The target is a DUF2158 domain-containing protein from Dyadobacter sp. CECT 9275.

Target sequence: MKVPNTFPRNYSNPEWCPIQIYRKGDTIVLKLNKYHVPLSPGAGNAMESEDHPILGKVILHFHPIANVVFVSLFGEVIRFNEDTCLN

Starting antibody Fv, numbered sequentially along each chain: VH: QVQLQQSGAELAKPGASVNLSCKASGYTFTNYDIHWVKQRPGQGLEWIGYIWPLFDYTSYNQQFKDKATLTADKSSSTAYMQLSRLTYEDSSVYYCARSDIESDEYDGAMDVWGTGTTVTVSS VL: DVLMTQIPLSLPVSLGDQASISCRSSQNLLDDDGYSYLEWYLQKPGQSPKLLIYKVSNRFSGVPDRFSGSGSGTDFTLKISRVEAEDLGVYYCFQTLRDKLTFGSGTKLEIK

This is the structural model for those sequences.
């Protein structure tokens, strides 16, 4: 799994709110809109949440080479591209 | 045993298209990328692109983006490369190779290679 | 785009010699995670390429310890402490920084 080790990291998709991945203590947290969702290691090379009351279970799939993350949310898989510029 | 079995030699005319296959066995197909690499006779290796079969994500060398199309069939554990509008310069051996995207150990290194498919473009 | 330059293009040796092959990139290969994803491959005559070294200095499974990799930033080296006949072929460096994947031009290791 290629979870980033420098934070925060920002990702965008034209049809979705942007996401941010940041560190809070020893925990990796997904920020999606106003929601802040703790992540833990999942199956294979993924990070996943517990069931969130609004978002459900969220799964992030990182790639070791590509500047993308695939997010499983609301029964869909959404590609987010890493933003390489600050803001 | 981990194995990438590539399709047999292709003979094609200029302007045609060919489809090359790379069938994976002995491992979980969606845990690895499949890369494609070109080698002209007596020449070095050129990276063409890769596909991440789990999400059908492709990345291409810009020189090949209008030449090669990468697809994968998860149900048959097979990766495909279509080469279009063939020219004599497309005559080469084409390799497929996998790279691990699920562990931190090899981090995208191409650890298993197919034996190559020779494409000959001739009138 | 990242250019990978290998020196020398041809390296004639006697068996038992030490060999040293250089690979230079046009950009710093250090990724955000503190690693450089620089690899070495060997293609023996009539065979597919095989992975030798990943992340600059780590030997792939089954690779003899006479192979060692080193370097940082833009300059990388593959050394073979004592060349054996099975080591002959063409060596390629390869990098994967930020979805821009590039082979070096190759270095042919051959008997003089």
């Amino acid at each position: 799994m290629k979870v980033p080790n420098t934070f925060p990291r920002n990702y965008s998709n034209p049809e979705w709110c942007p996401i941010q991945i940041y560190r809070k203590g020893d925990t990796i947290v997904l920020k999606l809109n106003k929601y802040h969702v703790p992540l833990s290691p999942g199956a294979g090379n993924a990070m996943e949440s517990e069931d969130h009351p609004i978002l459900g279970k969220v799964i992030l799939h990182f790639h070791p080479i590509a500047n993308v993350v695939f997010v499983s949310l609301f029964g869909e898989v959404i590609r987010f591209n890493e933003d390489t510029c600050l803001n | 045993q981990v194995q990438l079995q590539q399709s047999g030699a292709e003979l094609a005319k200029p302007g045609a298209s060919v489809n090359l296959s790379c069938k994976a066995s002995g491992y979980t197909f969606t845990n690895y990328d499949i890369h494609w690499v070109k080698q002209r006779p007596g020449q070095g290796l050129e990276w063409i692109g890769y596909i991440w079969p789990l999400f059908d994500y492709t990345s291409y060398n810009q020189q090949f983006k209008d030449k090669a199309t990468l697809t994968a069939d998860k149900s048959s554990s097979t990766a495909y490369m279509q080469l279009s509008r063939l020219t004599y310069e497309d005559s080469s051996v084409y390799y497929c190779a996998r790279s691990d995207i699920e562990s931190d150990e090899y981090d995208g290194a191409m650890d298993v290679w197919g034996t190559g498919t020779t494409v000959t473009v001739s009138s | 785009d990242v250019l990978m330059t290998q020196i020398p293009l041809s390296l004639p040796v006697s068996l038992g010699d030490q060999a040293s092959i250089s690979c230079r990139s046009s950009q710093n290969l250090l990724d955000d995670d503190g690693y450089s994803y620089l690899e070495w491959y060997l293609q023996k005559p009539g065979q597919s390429p095989k992975l030798l070294i990943y992340k600059v200095s780590n030997r792939f499974s089954g690779v003899p310890d006479r192979f060692s990799g080193s370097g940082s930033g833009t300059d990388f080296t593959l050394k073979i402490s004592r060349v054996e006949a099975e080591d002959l072929g063409v060596y390629y460096c390869f990098q994967t920084l930020r979805d821009k994947l590039t082979f070096g031009s190759g270095t042919k290791l051959e008997i003089k």

All structures and binding effects described here come from computation, not experiment.

## Step 1: heavy-chain 50 and 55

With heavy-chain Y50->Q / F55->M, predicted affinity decreases sharply. In the starting CDR-H2, Y50 rests against target H63, while F55 covers target H61, F70 and V77. The variant has no reliable modelled arrangement. Flexible side chains may be poor substitutes for these rings, though either substitution could be responsible.

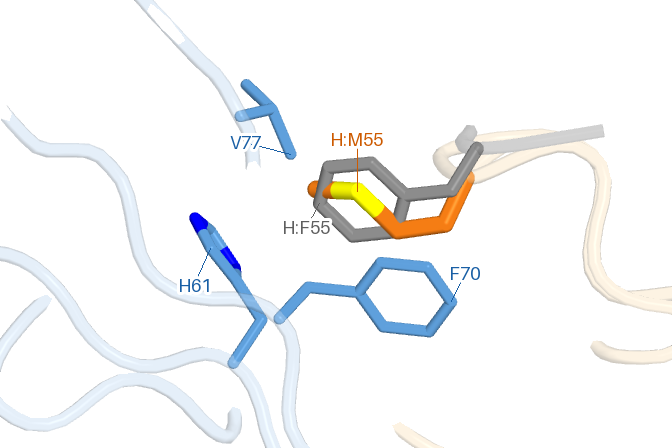
Heavy-chain F55->M beside target H61, F70 and V77, with the old side chain gray, the new one orange and target residues blue. Throughout, dashed lines are the polar contacts of just the one model drawn; the text goes by what most predictions agree on, which may be fewer bonds.

## Step 2: heavy-chain 52, light-chain 98

Heavy-chain W52->Q / light-chain R98->S is far inferior by the score. W52 in CDR-H2 lies against target H61, H63 and F70. R98 in CDR-L3 hydrogen-bonds to target N67 and pairs with E82, although it sits near the like-charged target R9. The model cannot place the variant confidently, perhaps because a broad ring and a salt bridge go at once.

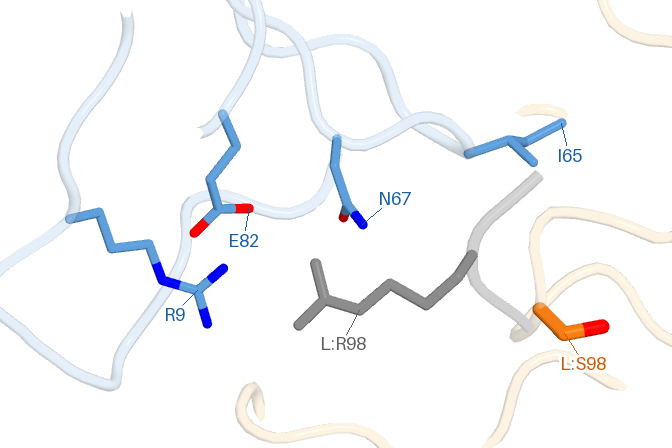
Light-chain R98->S with target R9, I65, N67 and E82.

## Step 3: heavy-chain 55 and 101

The heavy-chain pair F55->I / I101->H is much less likely to bind, by the model. I101 in CDR-H3 packs against target H63 and P64, and its backbone hydrogen-bonds to target N45. A polar ring may fit poorly there, but F55 loses its own ring too, and no trustworthy pose emerges to separate the effects.

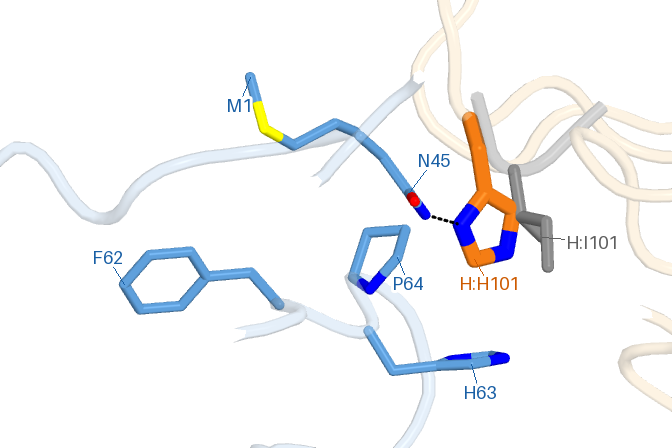
Heavy-chain I101->H with target M1, N45, F62, H63 and P64.

## Step 4: heavy-chain 102, light-chain 100

Heavy-chain E102->G / light-chain K100->R increases predicted affinity and becomes the current lead. E102 in CDR-H3 rested on target G44, whereas the glycine only grazes target M1. Neither lysine nor arginine at light-chain 100 makes a steady contact.

The gains appear elsewhere: heavy-chain I101 packs against target N45, and target K2 gains a salt bridge with light-chain D31 and packing with light-chain Y37. Glycine may let the loops settle differently, but neither substitution is tested alone.

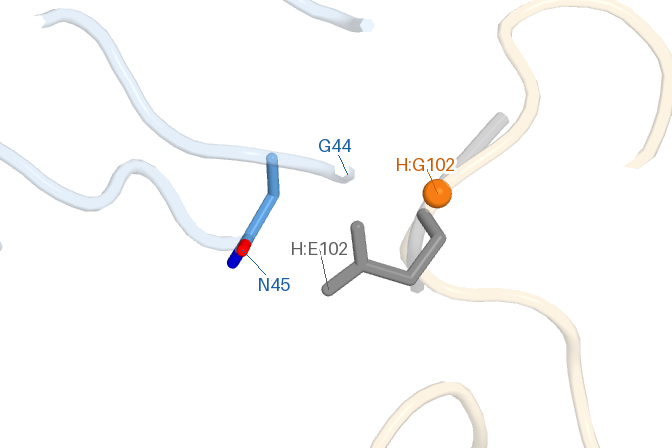
Heavy-chain E102->G near target G44 and N45.

## Step 5: heavy-chain 100, light-chain 99

Heavy-chain D100->N / light-chain D99->Y is inferior to the current lead by the score. D100 in CDR-H3 only brushes target P64. D99 in CDR-L3 packs against target I65 and A66 and shares a backbone hydrogen bond with I65. The new pose is uncertain, so crowding by tyrosine and the loss of two negative charges are only possible explanations.

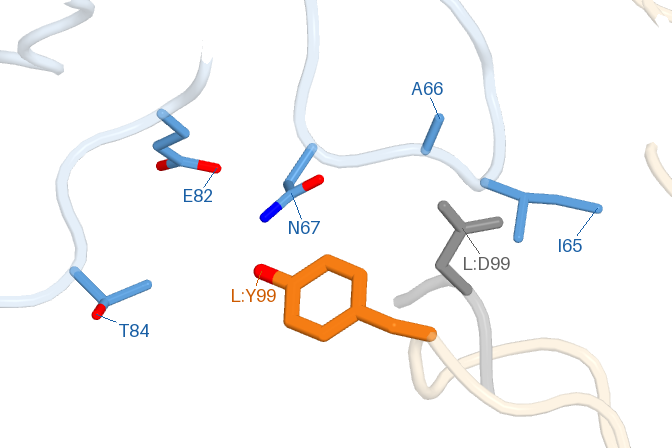
Light-chain D99->Y with target I65, A66, N67, E82 and T84.

## Step 6: heavy-chain 108, light-chain 96

Heavy-chain G108->L / light-chain T96->S leaves predicted affinity essentially unchanged, and is not kept. G108 in CDR-H3 hardly reaches target I65, while leucine packs against both P64 and I65. Meanwhile, serine in CDR-L3 gives up most of threonine's contact with I65. The gain and the loss may cancel.

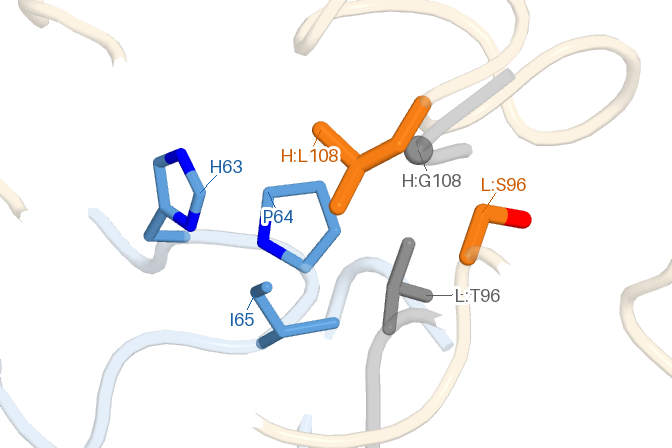
Heavy-chain G108->L / light-chain T96->S around target H63, P64 and I65.

## Step 7: heavy-chain 55

On its own, heavy-chain F55->I makes the antibody far less likely to bind, by the model. The packing on target H61, F70 and V77 gives way to an unresolved pose. Isoleucine is hydrophobic too, so the patch probably needs the flat shape or reach of phenylalanine. This substitution could by itself account for step 3.

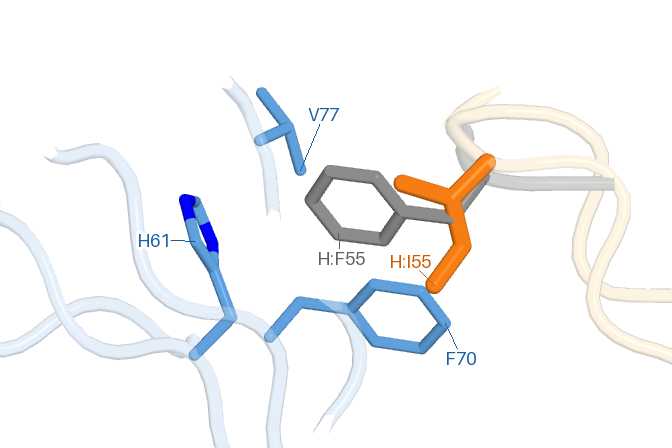
Heavy-chain F55->I overlaid on the earlier design's pose, with target H61, F70 and V77.

## Step 8: heavy-chain 52 and 55

Predicted affinity decreases steeply with heavy-chain W52->N / F55->V. Both original rings contact target H61 and F70, and the model finds no convincing placement without them. Valine is branched like isoleucine and shorter still, so it plausibly has the same shortcoming, while asparagine offers little of tryptophan's surface.

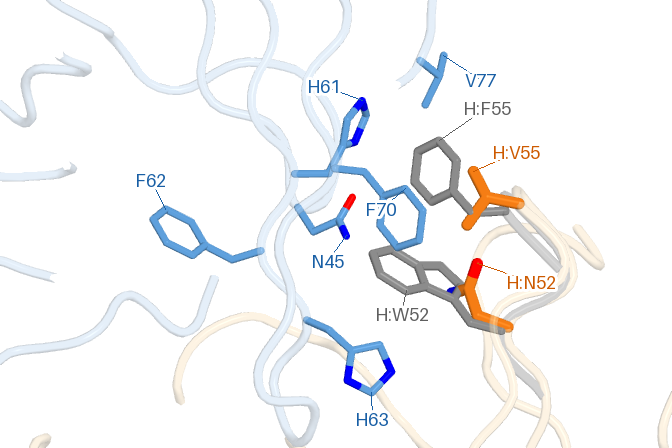
Heavy-chain W52->N / F55->V overlaid on the earlier design's pose, with target N45, H61, F62, H63, F70 and V77.

## Step 9: heavy-chain 55, light-chain 98

Heavy-chain F55->H / light-chain R98->N is less likely to bind, by the model. Histidine keeps the packing on target F70 and hydrogen-bonds to H61, but loses V77. Asparagine drops arginine's links to target N67 and E82 and merely skims I65. Heavy-chain I101 also loses its packing on target N45, and light-chain D99 its backbone bond to target I65.

The decline is milder than in variants with methionine, isoleucine or valine at heavy-chain 55, which fits a preference for a flat ring.

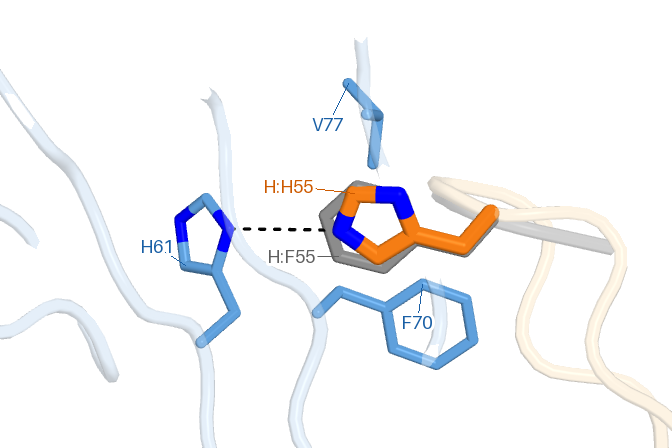
Heavy-chain F55->H with target H61, F70 and V77.

## Step 10: heavy-chain 108

Heavy-chain G108->Y is superior by the score and takes over as the current lead. Where glycine offered almost nothing, tyrosine spans target H63, P64 and I65. Rings stack well on histidine and proline, so filling this space is the likely benefit. Heavy-chain D33 also gains packing on target H63 and light-chain D32 a backbone hydrogen bond to target N5, while heavy-chain I101 loses its packing on target N45.

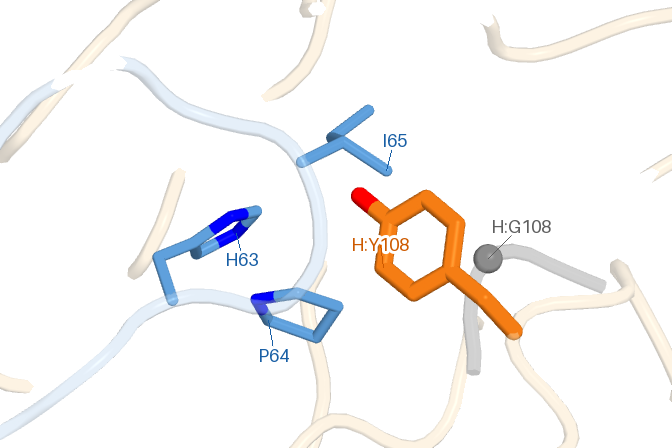
Heavy-chain G108->Y with target H63, P64 and I65.

## Step 11: heavy-chain 52 and 57

By the score, heavy-chain W52->K / Y57->F is greatly inferior. Y57 in CDR-H2 lies across target A66, V68, F70 and R79, and phenylalanine removes only its hydroxyl. Lysine puts a flexible, charged side chain where tryptophan met target H61, H63 and F70. That makes it the likelier cause, though there is no dependable pose to confirm this.

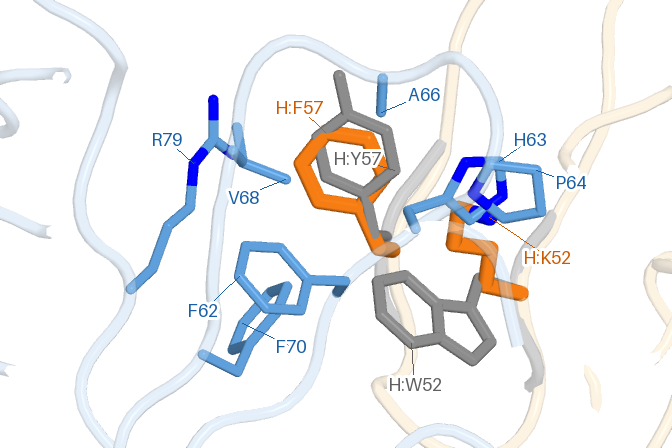
Heavy-chain W52->K / Y57->F overlaid on the earlier design's pose, with target F62, H63, P64, A66, V68, F70 and R79.

## Step 12: heavy-chain 52

Heavy-chain W52->S decreases predicted affinity. Serine hydrogen-bonds to target H63, and heavy-chain I101 gains a backbone bond to target N45, but tryptophan's packing is gone. So are the heavy-chain D33 packing on target H63, the heavy-chain F55 contact with target V77 and the light-chain R98 salt bridge to target E82. The large ring seems to support its neighbours in a way that a hydrogen bond cannot.

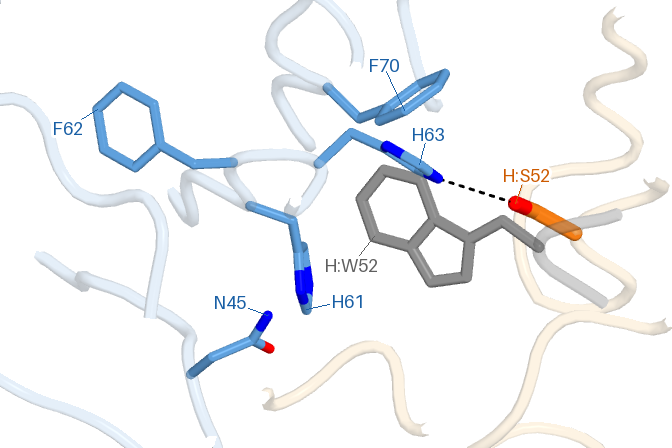
Heavy-chain W52->S with target N45, H61, F62, H63 and F70.

## Step 13: heavy-chain 57, light-chain 32

Heavy-chain Y57->L / light-chain D32->S is about level by the score, so the current lead stays. Leucine keeps target F70 and trades A66, V68 and R79 for H63, while heavy-chain W52 and L54 pick up target F62 and H61, respectively.

In CDR-L1, serine hydrogen-bonds to target R9, replacing aspartate's salt bridge and losing the bond to N5. Light-chain D31 and R98 lose their salt bridges too, although R98 also escapes the repulsion of target R9. These shifts appear to balance.

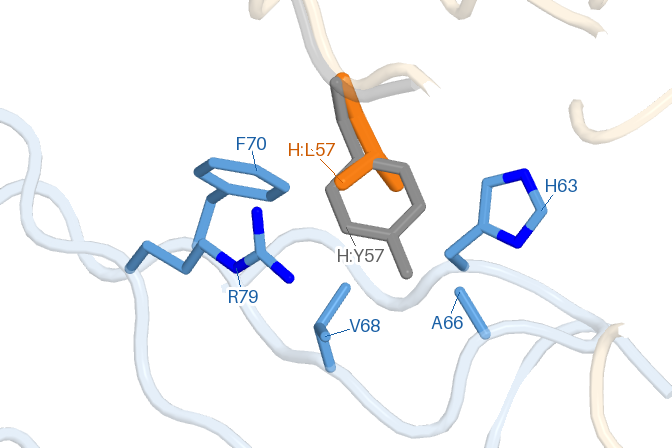
Heavy-chain Y57->L with target H63, A66, V68, F70 and R79.

## Step 14: heavy-chain 101 and 106

Heavy-chain I101->V / Y106->G is more likely to bind, by the model, and becomes the current lead. Valine preserves the packing on target H63 and P64. Y106 had no steady contact, whereas glycine makes a backbone hydrogen bond to target K2. Heavy-chain D104 gains a bond to the backbone of target G44, and heavy-chain W52 reaches target F62.

Heavy-chain Y50 loses a contact with target I65, and light-chain D32 and R98 lose their links to target N5 and E82, respectively. A more pliable CDR-H3 may explain the net gain, though the two substitutions share the credit.

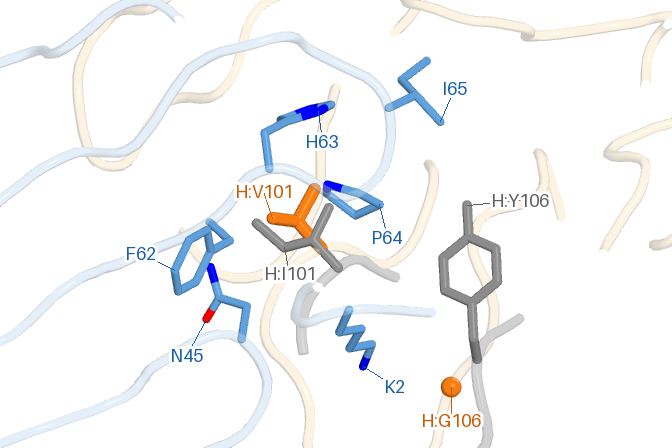
Heavy-chain I101->V / Y106->G with target K2, N45, F62, H63, P64 and I65.

## Step 15: heavy-chain 106, light-chain 101

A large decrease in predicted affinity follows heavy-chain G106->D / light-chain L101->N. Despite its complementary charge, aspartate only grazes target K2 and M1. The backbone bond to K2 disappears, as does the bond from heavy-chain D104 to target G44. In CDR-L3, asparagine barely reaches target I65, where leucine packed. Both an altered loop shape and lost hydrophobic cover could contribute.

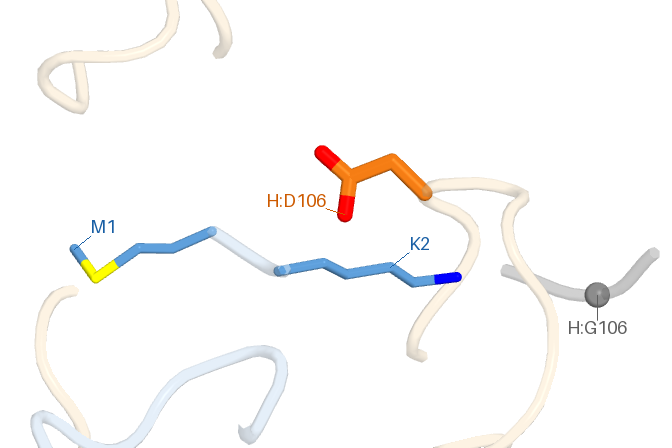
Heavy-chain G106->D near target M1 and K2, with the old binder overlaid on the new pose.

## Step 16: heavy-chain 50 and 108

The heavy-chain combination Y50->G / Y108->F is far inferior by the score. Phenylalanine retains tyrosine's contacts with target H63, P64 and I65, but glycine abandons the packing of Y50 on target H63. Light-chain D99 loses its backbone bond to target I65, and new contacts between light-chain R98 and target N67 do not compensate. The gap at heavy-chain 50 is the likelier cause, although the missing hydroxyl at 108 may also matter.

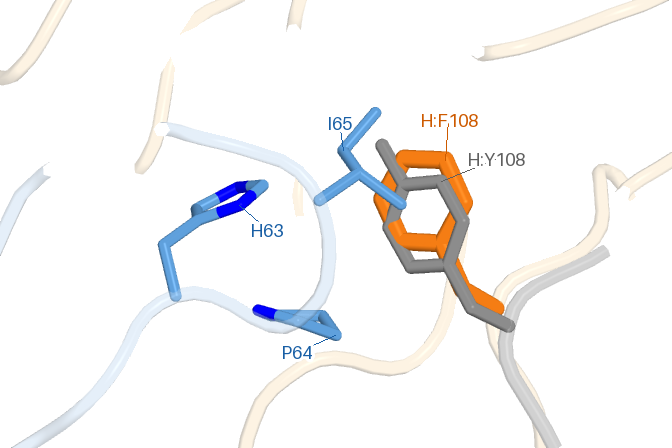
Heavy-chain Y108->F with target H63, P64 and I65.

The best design overall comes from step 14 and carries heavy-chain I101->V / E102->G / Y106->G / G108->Y and light-chain K100->R. By the score it is far superior to the start, and its interface is modelled with confidence.

Final sequence: VH: QVQLQQSGAELAKPGASVNLSCKASGYTFTNYDIHWVKQRPGQGLEWIGYIWPLFDYTSYNQQFKDKATLTADKSSSTAYMQLSRLTYEDSSVYYCARSDVGSDEGDYAMDVWGTGTTVTVSS VL: DVLMTQIPLSLPVSLGDQASISCRSSQNLLDDDGYSYLEWYLQKPGQSPKLLIYKVSNRFSGVPDRFSGSGSGTDFTLKISRVEAEDLGVYYCFQTLRDRLTFGSGTKLEIK

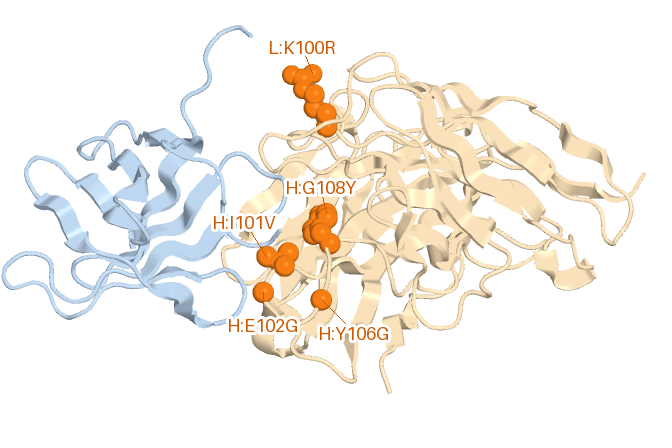
The final complex, with the target pale blue, the binder pale orange and side chains that differ from the start as orange spheres.

The predictions favor aromatic cover over target H61, H63, F70 and V77. Heavy-chain W52 and F55 have the clearest support, since single substitutions at each lower predicted affinity, and heavy-chain Y50 probably belongs with them. Heavy-chain 57 appears more tolerant, accepting leucine in one paired change.

Along target H63, P64 and I65, the model prefers tyrosine at heavy-chain 108 and accepts isoleucine or valine at heavy-chain 101. Light-chain T96, D99 and L101 complete the packing around target I65 and A66.

At the edges, the favored design has glycines at heavy-chain 102 and 106. Its heavy-chain D100 and the backbones of S103 and G106 engage target K2, while light-chain D32 pairs with target R9. The predictions argue against a branched aliphatic residue at heavy-chain 55 or a small polar one at 52. Less certainly, they also discourage removing the ring at heavy-chain 50, or combining aspartate at heavy-chain 106 with a polar residue at light-chain 101.